Mutants of an antibody Fv against a Salinivibrio DksA C4-type domain protein

An aspartate in a short loop between two cysteines marks the centre of this site on the target, a DksA C4-type domain-containing protein from Salinivibrio. Further acidic residues follow it, and a helix runs alongside. All structures and changes in binding described here come from computational prediction, and none has been measured experimentally.

Target sequence, possibly a single domain: MDTTTLAQLGRELNRERTELVATLTTRLREDWDKHCENLTISDLIKESQGVPGAIRCLGERLEKVDAALCAMDLEIYGLCADCESDIPLDDLMKDAAEQRCPQCRASNYYHHDPATRQATAGERKTV

Starting Fv: VH: QVQLVQSGAEVKKPGSSVKVSCKASGYIFTVFSMNWVRQAPGQGLEYLGIIFILSGSANYNEKFKGRVTITADKSTSTAYMELSSLRSEDTAVYYCARGFIIIREKSKLEAVWGQGTMVTVSS VL: DVVMTQSPLSLPVTLGQPASISCRSSQSLVDSNGKTHLYWFQQRPGQSPRRLIYQASNRASGVPDRFSGSGSGTDFTLKISRVEAEDVGVYYCMQKVGVLQTFGQGTKLEIK

A model of the two together, with the target as the first chain:
């Protein structure tokens, strides 16, 4: 991945992280009377997990975006977390926070009780 | 510094279960997947499966499907492997290993293995 | 399932002499980007495995240049140009095309 494209994706991720932090902090304060303005991102994510609905969903997105930025800092961004193959640029352009290649995303997921559970459709993408 | 510290050795009877823990430190736990590998005494390495930490979803070697469960607790940065219906041939050292990332600069990221957990299955 | 087959399984070598280990996969290890997902590991007695070679031919950090990997498709070779006493251990090839890894049986390198 060339340095110009990497910088563009990094700016997009940073912008989204900033927006998510602001939105979460505001909604936690306004809807739940929680004052989270001085929390680390990790602690903000934890607070959002204790709250149902849209706040939890925003917290999950923030966690994904933050993980992608950490991967950039480690110089491993764009590598599949499972198999270390390159993630196609088209996939990263659709979602800069993507961490898995198409093959690994298409693999069947198993829950910790695999005899009674199936992977959810929302966590599986086809190639 | 990056470390994977596993739970202590266990002695189990056939038909029971074992759950091995792997506590990660020194890195952002959700950036990596976690692998589990075992090695029977005098034998080679055998892959058990992997967990994608961010989602908590796992995939298993088909040989162990139905007996192995891999989970993670993001709040404690700890991965777990549970093997049920134990047999004597499950006697092995069990390793957790963080993903094998291609290093763009020397020394920044290395493959990291836990110290291993000896599980002995005997009647 | 991708089956990895190593030969020889036991490799006694005289100090200072070359050693060669073969690994064959039951299917191609080349991904859609043309990269080959074949890895070599060294396990010294009583230690966890250590990565030697990634993507068939690239030495991992801190691995001496007497180690080299080669091959393509389904046939791969690890070579040690001059065996040293510290090279004693078991050598594994491993594939990682996709999510699940598989290892070869291991090759035990010993000094004669």
């Amino acid at each position: 991945m060339d340095t110009t494209t990497l910088a563009q994706l990094g700016r997009e991720l940073n912008r989204e992280r900033t927006e998510l932090v602001a939105t979460l902090t505001t909604r936690l304060r306004e809807d739940w009377d929680k004052h989270c303005e001085n929390l680390t991102i990790s602690d903000l994510i934890k607070e959002s997990q204790g709250v149902p609905g849209a706040i939890r969903c925003l917290g999950e997105r923030l966690e994904k975006v933050d993980a992608a930025l950490c991967a950039m800092d480690l110089e491993i961004y764009g590598l599949c977390a499972d198999c270390e193959s390159d993630i196609p640029l088209d996939d990263l352009m659709k979602d800069a926070a993507e961490q898995r290649c198409p093959q690994c995303r298409a693999s069947n997921y198993y829950h910790h009780d695999p005899a009674t559970r199936q992977a959810t459709a929302g966590e599986r993408k086809t190639v | 510094q990056v470390q994977l510290v596993q739970s202590g050795a266990e002695v189990k009877k056939p038909g029971s279960s074992v759950k091995v823990s792997c506590k990660a430190s020194g890195y952002i736990f959700t950036v990596f997947s976690m692998n589990w590998v075992r090695q029977a005494p005098g034998q080679g390495l055998e892959y058990l499966g992997i967990i994608f930490i961010l989602s908590g979803s796992a995939n298993y070697n088909e040989k162990f499907k139905g007996r192995v469960t891999i989970t993670a607790d993001k709040s404690t940065s700890t991965a777990y492997m549970e093997l049920s219906s134990l047999r004597s041939e499950d006697t092995a050292v069990y390793y957790c290993a963080r993903g094998f990332i291609i290093i763009r600069e020397k020394s920044k990221l290395e493959a990291v293995w836990g110290q291993g957990t000896m599980v002995t299955v005997s009647s | 399932d991708v089956v990895m087959t190593q030969s020889p399984l036991s490799l006694p070598v005289t100090l200072g002499q070359p050693a060669s280990i073969s690994c064959r996969s039951s299917q191609s290890l080349v991904d859609s980007n043309g990269k080959t997902h074949l890895y070599w590991f060294q396990q010294r007695p009583g230690q966890s495995p250590r990565r030697l070679i990634y993507q068939a031919s690239n030495r991992a950090s801190g691995v001496p240049d007497r180690f080299s990997g080669s091959g393509s498709g389904t046939d791969f070779t690890l070579k040690i140009s001059r065996v040293e006493a510290e090279d004693v251990g078991v050598y594994y090839c491993m594939q990682k095309v996709g999510v699940l890894q598989t290892f070869g049986q291991g090759t035990k390198l010993e000094i004669k």

Numbering runs sequentially along each chain and follows no antibody scheme. Binder residues are labelled VH or VL, and unlabelled residues belong to the target. Each mutant is compared with its parent, the best design up to that point.

The first mutant has isoleucine in place of VH Glu105, a CDR-H3 residue that only grazes Glu75. It ranks lower than the starting design. The isoleucine finds no stable contact, and VH Phe32 loses its packing against Leu74, so the cost may arise indirectly, at the neighbouring hydrophobic patch.

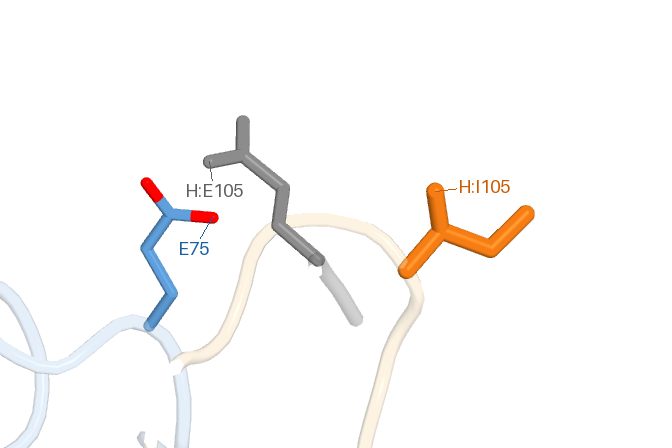
Isoleucine in place of VH Glu105 near Glu75, with the old side chain gray, the new one orange and target residues blue. Throughout, dashed lines are the polar contacts of just the one model drawn; only those that persist from model to model count as bonds in the text.

Arginine is placed in CDR-L1 in place of VL His37, which rests on Ser85 and hydrogen bonds to it. Computed binding goes up, and this mutant becomes the parent. The arginine lies against Glu84 and Ser85 and bonds to the backbone of Cys83 and Glu84. A long, positively charged donor probably suits this acidic loop, even though the salt bridge from VL Lys35 to Asp86 is lost.

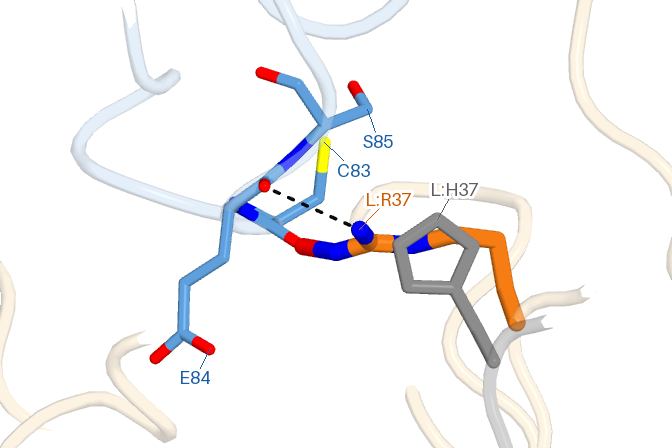
Arginine in place of VL His37, with Cys83, Glu84 and Ser85.

Lysine in place of VH Leu54 alters a CDR-H2 residue that sits against Glu63, Lys64 and Ala67 on the target helix. The mutant ranks far lower. No reliable bound arrangement is predicted, so the contacts cannot show why.

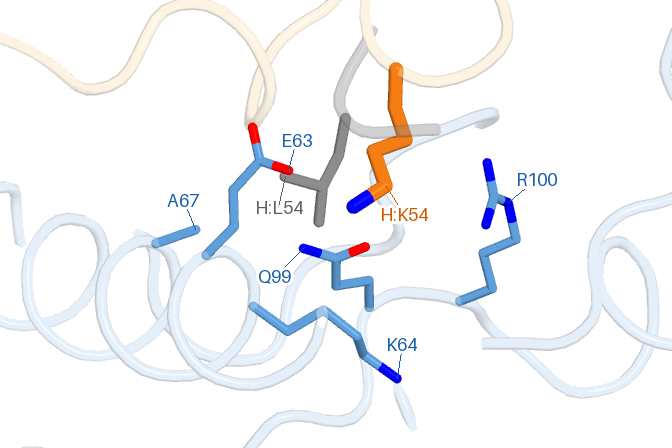
Lysine in place of VH Leu54, with Glu63, Lys64, Ala67, Gln99 and Arg100.

Another CDR-H2 mutant carries tyrosine in place of VH Ser57, which leans on Tyr109. Computed binding goes down. The ring touches both Tyr109 and His111, but hydrogen bonds from VH Ser33 to Asp82 and from VL Arg37 to the Cys83 backbone disappear. Accommodating the extra bulk may shift the binder on the central loop.

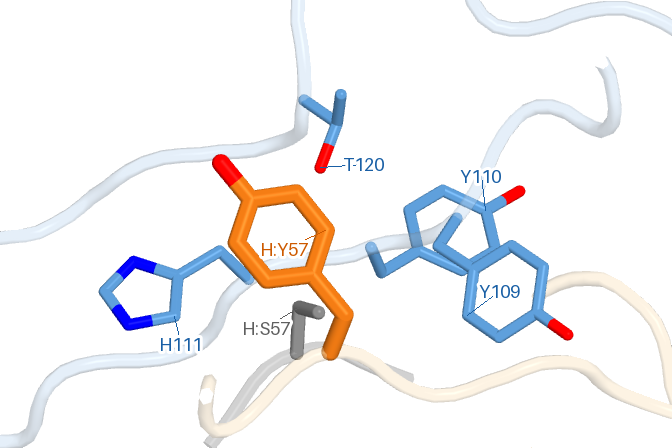
Tyrosine in place of VH Ser57, with Tyr109, Tyr110 and His111.

In CDR-H1, proline is put in place of VH Ser33, which hydrogen bonds to Asp82 and the backbone of Ala81. The result is a large fall in computed binding. Proline touches Ala81 but makes neither bond, and VH Ile50 no longer meets Asp82. With no hydroxyl or backbone NH to donate, and a ring that constrains the chain, it seems poorly suited to this polar contact.

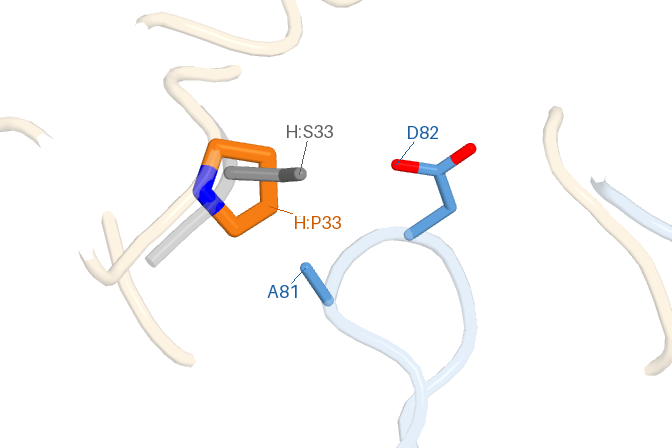
Proline in place of VH Ser33, with Ala81 and Asp82.

Asparagine in place of VH Phe52 exchanges an aromatic ring, lying against Ala81, Gln99 and Arg100, for a small amide. This mutant ranks far higher and takes over as parent. The asparagine hydrogen bonds to Asp82 and Gln99. Nearby, VH Leu54 and the VH Thr30 backbone also engage Gln99, and the VH Gly56 backbone bonds to His111. The amide likely satisfies polar groups that the ring could only cover, while letting its neighbours settle closer.

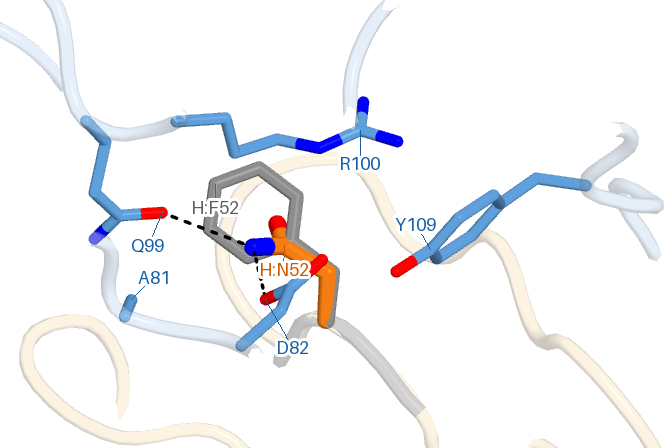
Asparagine in place of VH Phe52, with Ala81, Asp82, Gln99 and Arg100.

With glycine in place of VH Ser57, the position beside Tyr109 has no side chain. The ranking is essentially unchanged. Glycine only skims Tyr109, Tyr110 and His111, and VH Gly56 loses its bond to His111, while VL Val99 now reaches Tyr109. Taken with the tyrosine mutant, this suggests that small size matters more here than the hydroxyl.

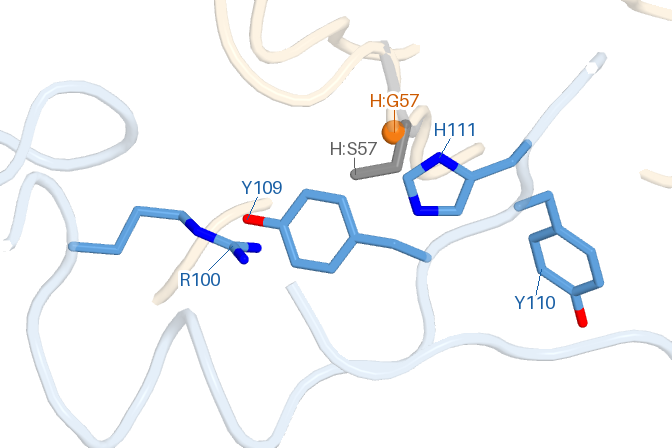
Glycine in place of VH Ser57, with Arg100, Tyr109, Tyr110 and His111.

The next mutation is arginine in place of VH Leu54, which in this parent contacts Glu63, Lys64 and Gln99. Computed binding holds about level, and leucine stays. Arginine keeps the Lys64 and Gln99 contacts and bonds to the Ala97 backbone, perhaps offsetting lost packing on Glu63. A positive charge can therefore be accommodated, although the earlier lysine mutant has a different parent and is not directly comparable.

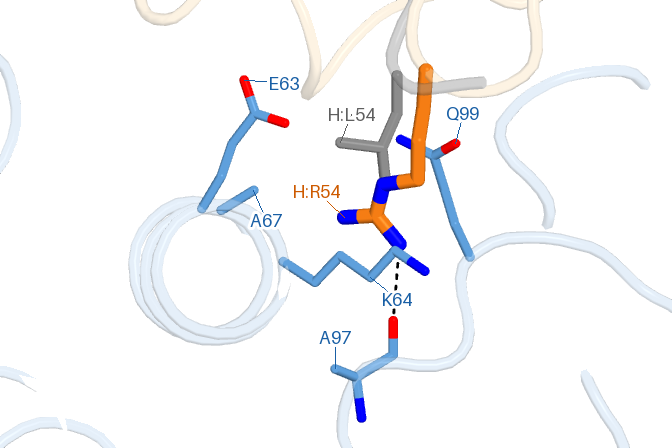
Arginine in place of VH Leu54, with Glu63, Lys64, Ala97 and Gln99.

Threonine is introduced in place of VH Ala58, whose backbone hydrogen bonds to that of Tyr110. Mutant and parent rank about equally. That bond is gone and the threonine merely brushes Asn108 and Tyr109, but new contacts from VH Asn52 and VH Ser57 to Arg100 may compensate.

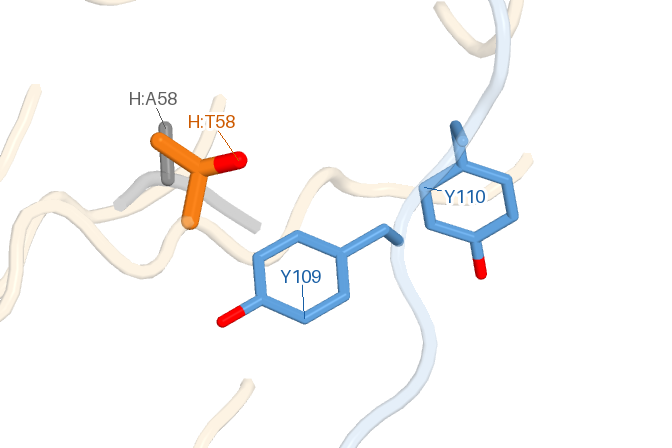
Threonine in place of VH Ala58, with Tyr109 and Tyr110.

Leucine in place of VH Ile101 reshapes a CDR-H3 residue that rests on Glu84 and bonds to it through its own backbone. There is no appreciable change in computed binding. The packing is lost but the hydrogen bond persists, suggesting that the main chain supplies the useful contact.

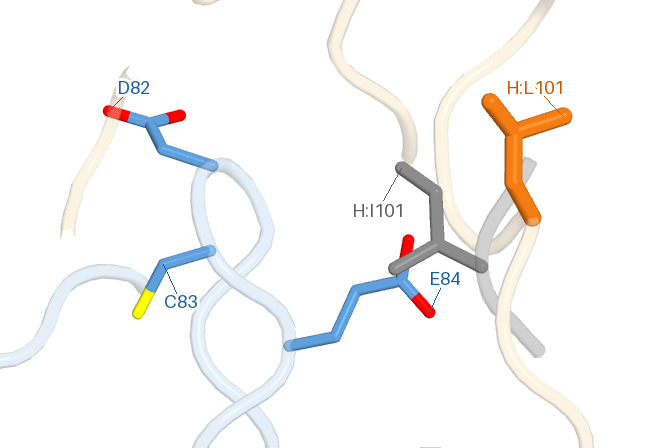
Leucine in place of VH Ile101, with Asp82, Cys83 and Glu84.

Tyrosine is tried in place of VH Leu54, amid its contacts with Glu63, Lys64 and Gln99. Computed binding goes down sharply. The tyrosine stays against the helix and even bonds to the backbone of Glu60 and Lys64, but it leaves Gln99, and VH Gly56 releases His111. A rigid ring may fit poorly where leucine and arginine both span Lys64 and Gln99.

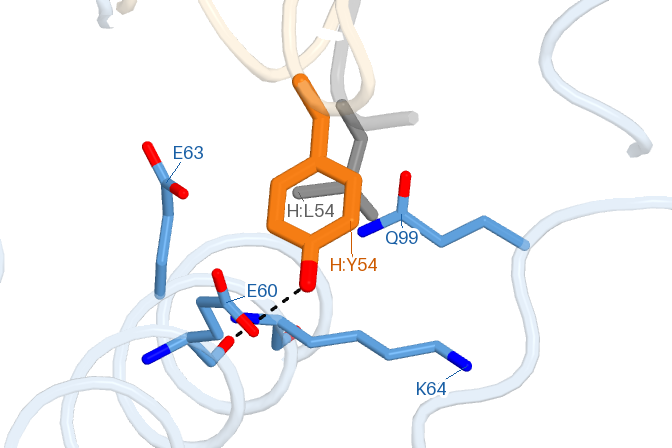
Tyrosine in place of VH Leu54, with Glu60, Glu63, Lys64 and Gln99.

A triple mutant combines lysine in place of VH Asn52, glutamine in place of VH Ala58 and methionine in place of VH Lys106. In the parent, the asparagine bonds to Asp82 and Gln99, the alanine pairs with the Tyr110 backbone, and the lysine scarcely reaches Glu75. The combination ranks far lower and yields no dependable model of the complex. Losing the asparagine's bonds is a plausible cause, but the effects of the mutations cannot be separated.

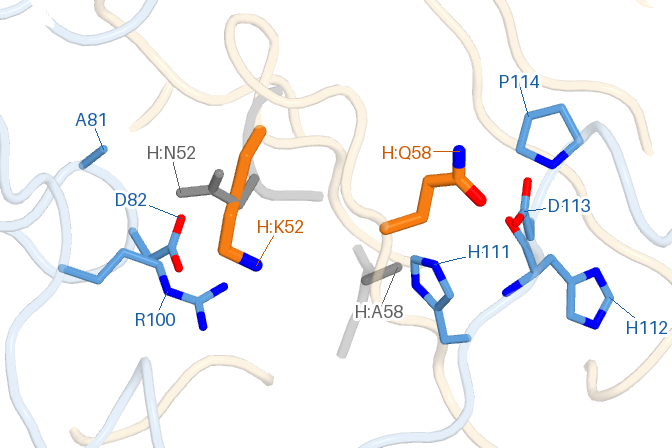
Lysine in place of VH Asn52 and glutamine in place of VH Ala58, with Asp82, Arg100, His111 and His112.

Methionine goes in place of VH Ile102, which contacts Ile76 and bonds through its backbone to Glu84. The mutant ranks alongside the parent. Methionine has no persistent target contact, but VH Phe100 takes up Ile76 and VL Arg37 regains its bond to the Glu84 backbone, which may balance the loss.

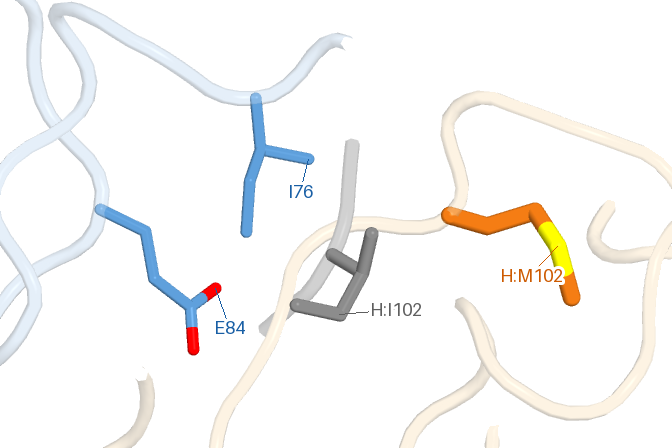
Methionine in place of VH Ile102, with Ile76 and Glu84.

Another triple mutant has glutamine in place of VH Ile101, tryptophan in place of VH Arg104 and leucine in place of VL Val97. Beforehand, the isoleucine engages Glu84, the arginine lies on Leu79 and forms a salt bridge with Asp86, and the valine lightly touches Ser85 and Gln103. Computed binding goes up, and all three mutations pass into the new parent. Glutamine keeps the backbone bond to Glu84, while neither tryptophan nor leucine holds a steady contact. However, VH Phe100 gains packing on Ile76 and Ala81, and VH Ile103 on Leu79. CDR-H3 may thus sit more snugly, though no single mutation can be credited.

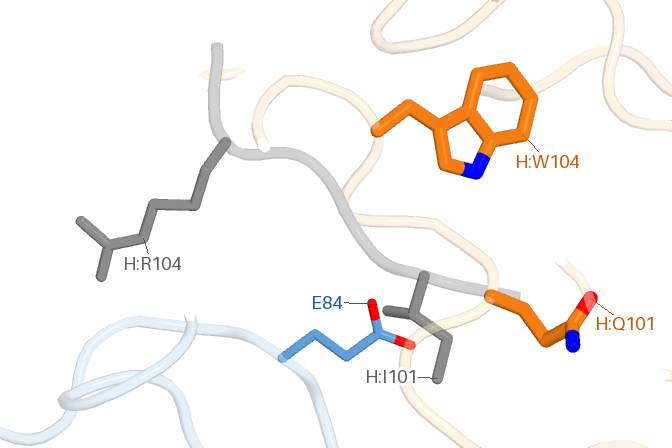
Tryptophan in place of VH Arg104 and glutamine in place of VH Ile101, with Glu84 and the old binder overlaid on the new pose.

In CDR-L3, proline stands in place of VL Val99, which abuts Cys104. Computed binding is much the same. Proline retains that contact and adds Tyr109, while VH Ile103 leaves Leu79 and VL Asn33 loses its bond to Asp86. Either compact nonpolar residue appears adequate here.

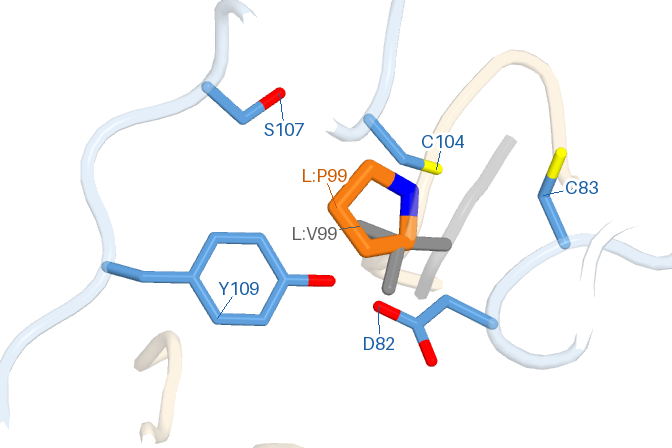
Proline in place of VL Val99, with Cys83, Cys104 and Tyr109.

Glutamate in place of VH Ser55 adds a charge at a position in only marginal contact with Arg100 and His111. The ranking hardly moves. Glutamate stays at the fringe of Lys64, Arg100 and His111 without forming a salt bridge, which probably explains why the nearby positive charges bring no benefit.

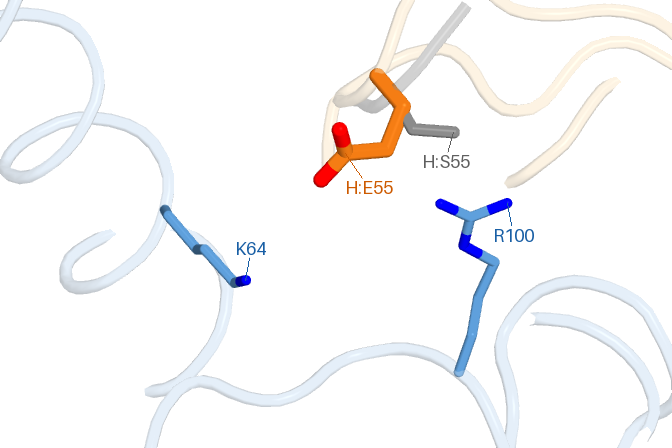
Glutamate in place of VH Ser55, with Lys64 and Arg100.

Phenylalanine in place of VH Asn52 returns the starting residue to a position that now bonds to Asp82 and Gln99 and touches Arg100. This mutant ranks lower. The ring again lies on Ala81, Gln99 and Arg100 without hydrogen bonding, and VH Thr30 and VH Leu54 both lose Gln99. The reversal supports the inference that the small amide organizes this part of the interface.

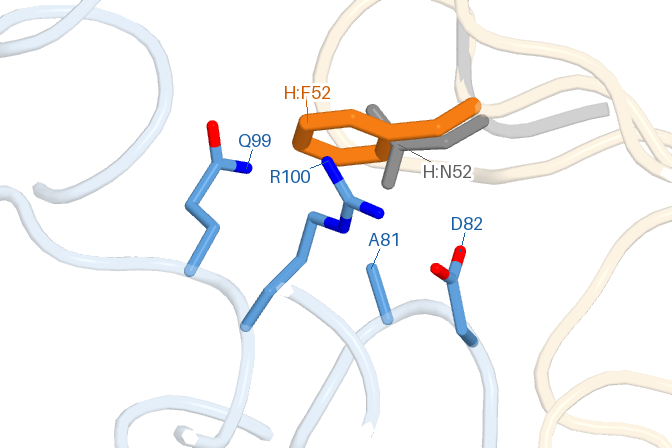
Phenylalanine in place of VH Asn52, with Ala81, Asp82, Gln99 and Arg100.

The best design of the series differs from the start by VH Asn52, VH Gln101, VH Trp104, VL Arg37 and VL Leu97. It ranks far higher than the starting Fv, and its interface is predicted with confidence.

Final Fv: VH: QVQLVQSGAEVKKPGSSVKVSCKASGYIFTVFSMNWVRQAPGQGLEYLGIINILSGSANYNEKFKGRVTITADKSTSTAYMELSSLRSEDTAVYYCARGFQIIWEKSKLEAVWGQGTMVTVSS VL: DVVMTQSPLSLPVTLGQPASISCRSSQSLVDSNGKTRLYWFQQRPGQSPRRLIYQASNRASGVPDRFSGSGSGTDFTLKISRVEAEDVGVYYCMQKLGVLQTFGQGTKLEIK

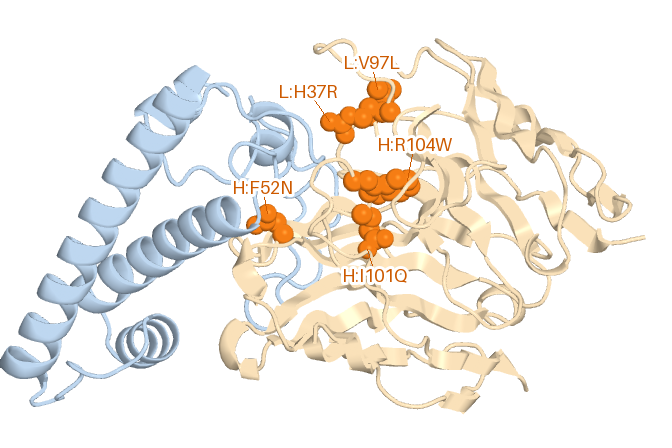
The final complex, with the target pale blue, the binder pale orange and side chains that differ from the start shown as orange spheres.

The predictions favor a binder that meets the target's acidic loop, from Ala81 to Asp86, with well-placed hydrogen bond donors. The clearest preferences are a small amide at VH 52 to bridge Asp82 and Gln99, serine over proline at VH 33 beside Ala81, and arginine at VL 37 to reach the Cys83 backbone. VL Lys96 bonds to the Asp82 backbone, while the main chain of VH 100 to 103 holds Glu84, leaving some freedom of side chain at VH 101 and VH 102. Around this polar core, nonpolar VH Phe32, VH Phe100, VH Ile103 and VH Leu109 cover Leu74, Ile76 and Leu79.

The models also favor leucine or arginine at VH 54, touching both Lys64 and Gln99, and a small residue at VH 57. They argue against phenylalanine at VH 52, tyrosine at VH 54 or VH 57 and, in the parents tested, lysine at VH 54 and isoleucine at VH 105. Changes at VH 55, VH 58 and VL 99, each made alone, leave computed binding about where it is.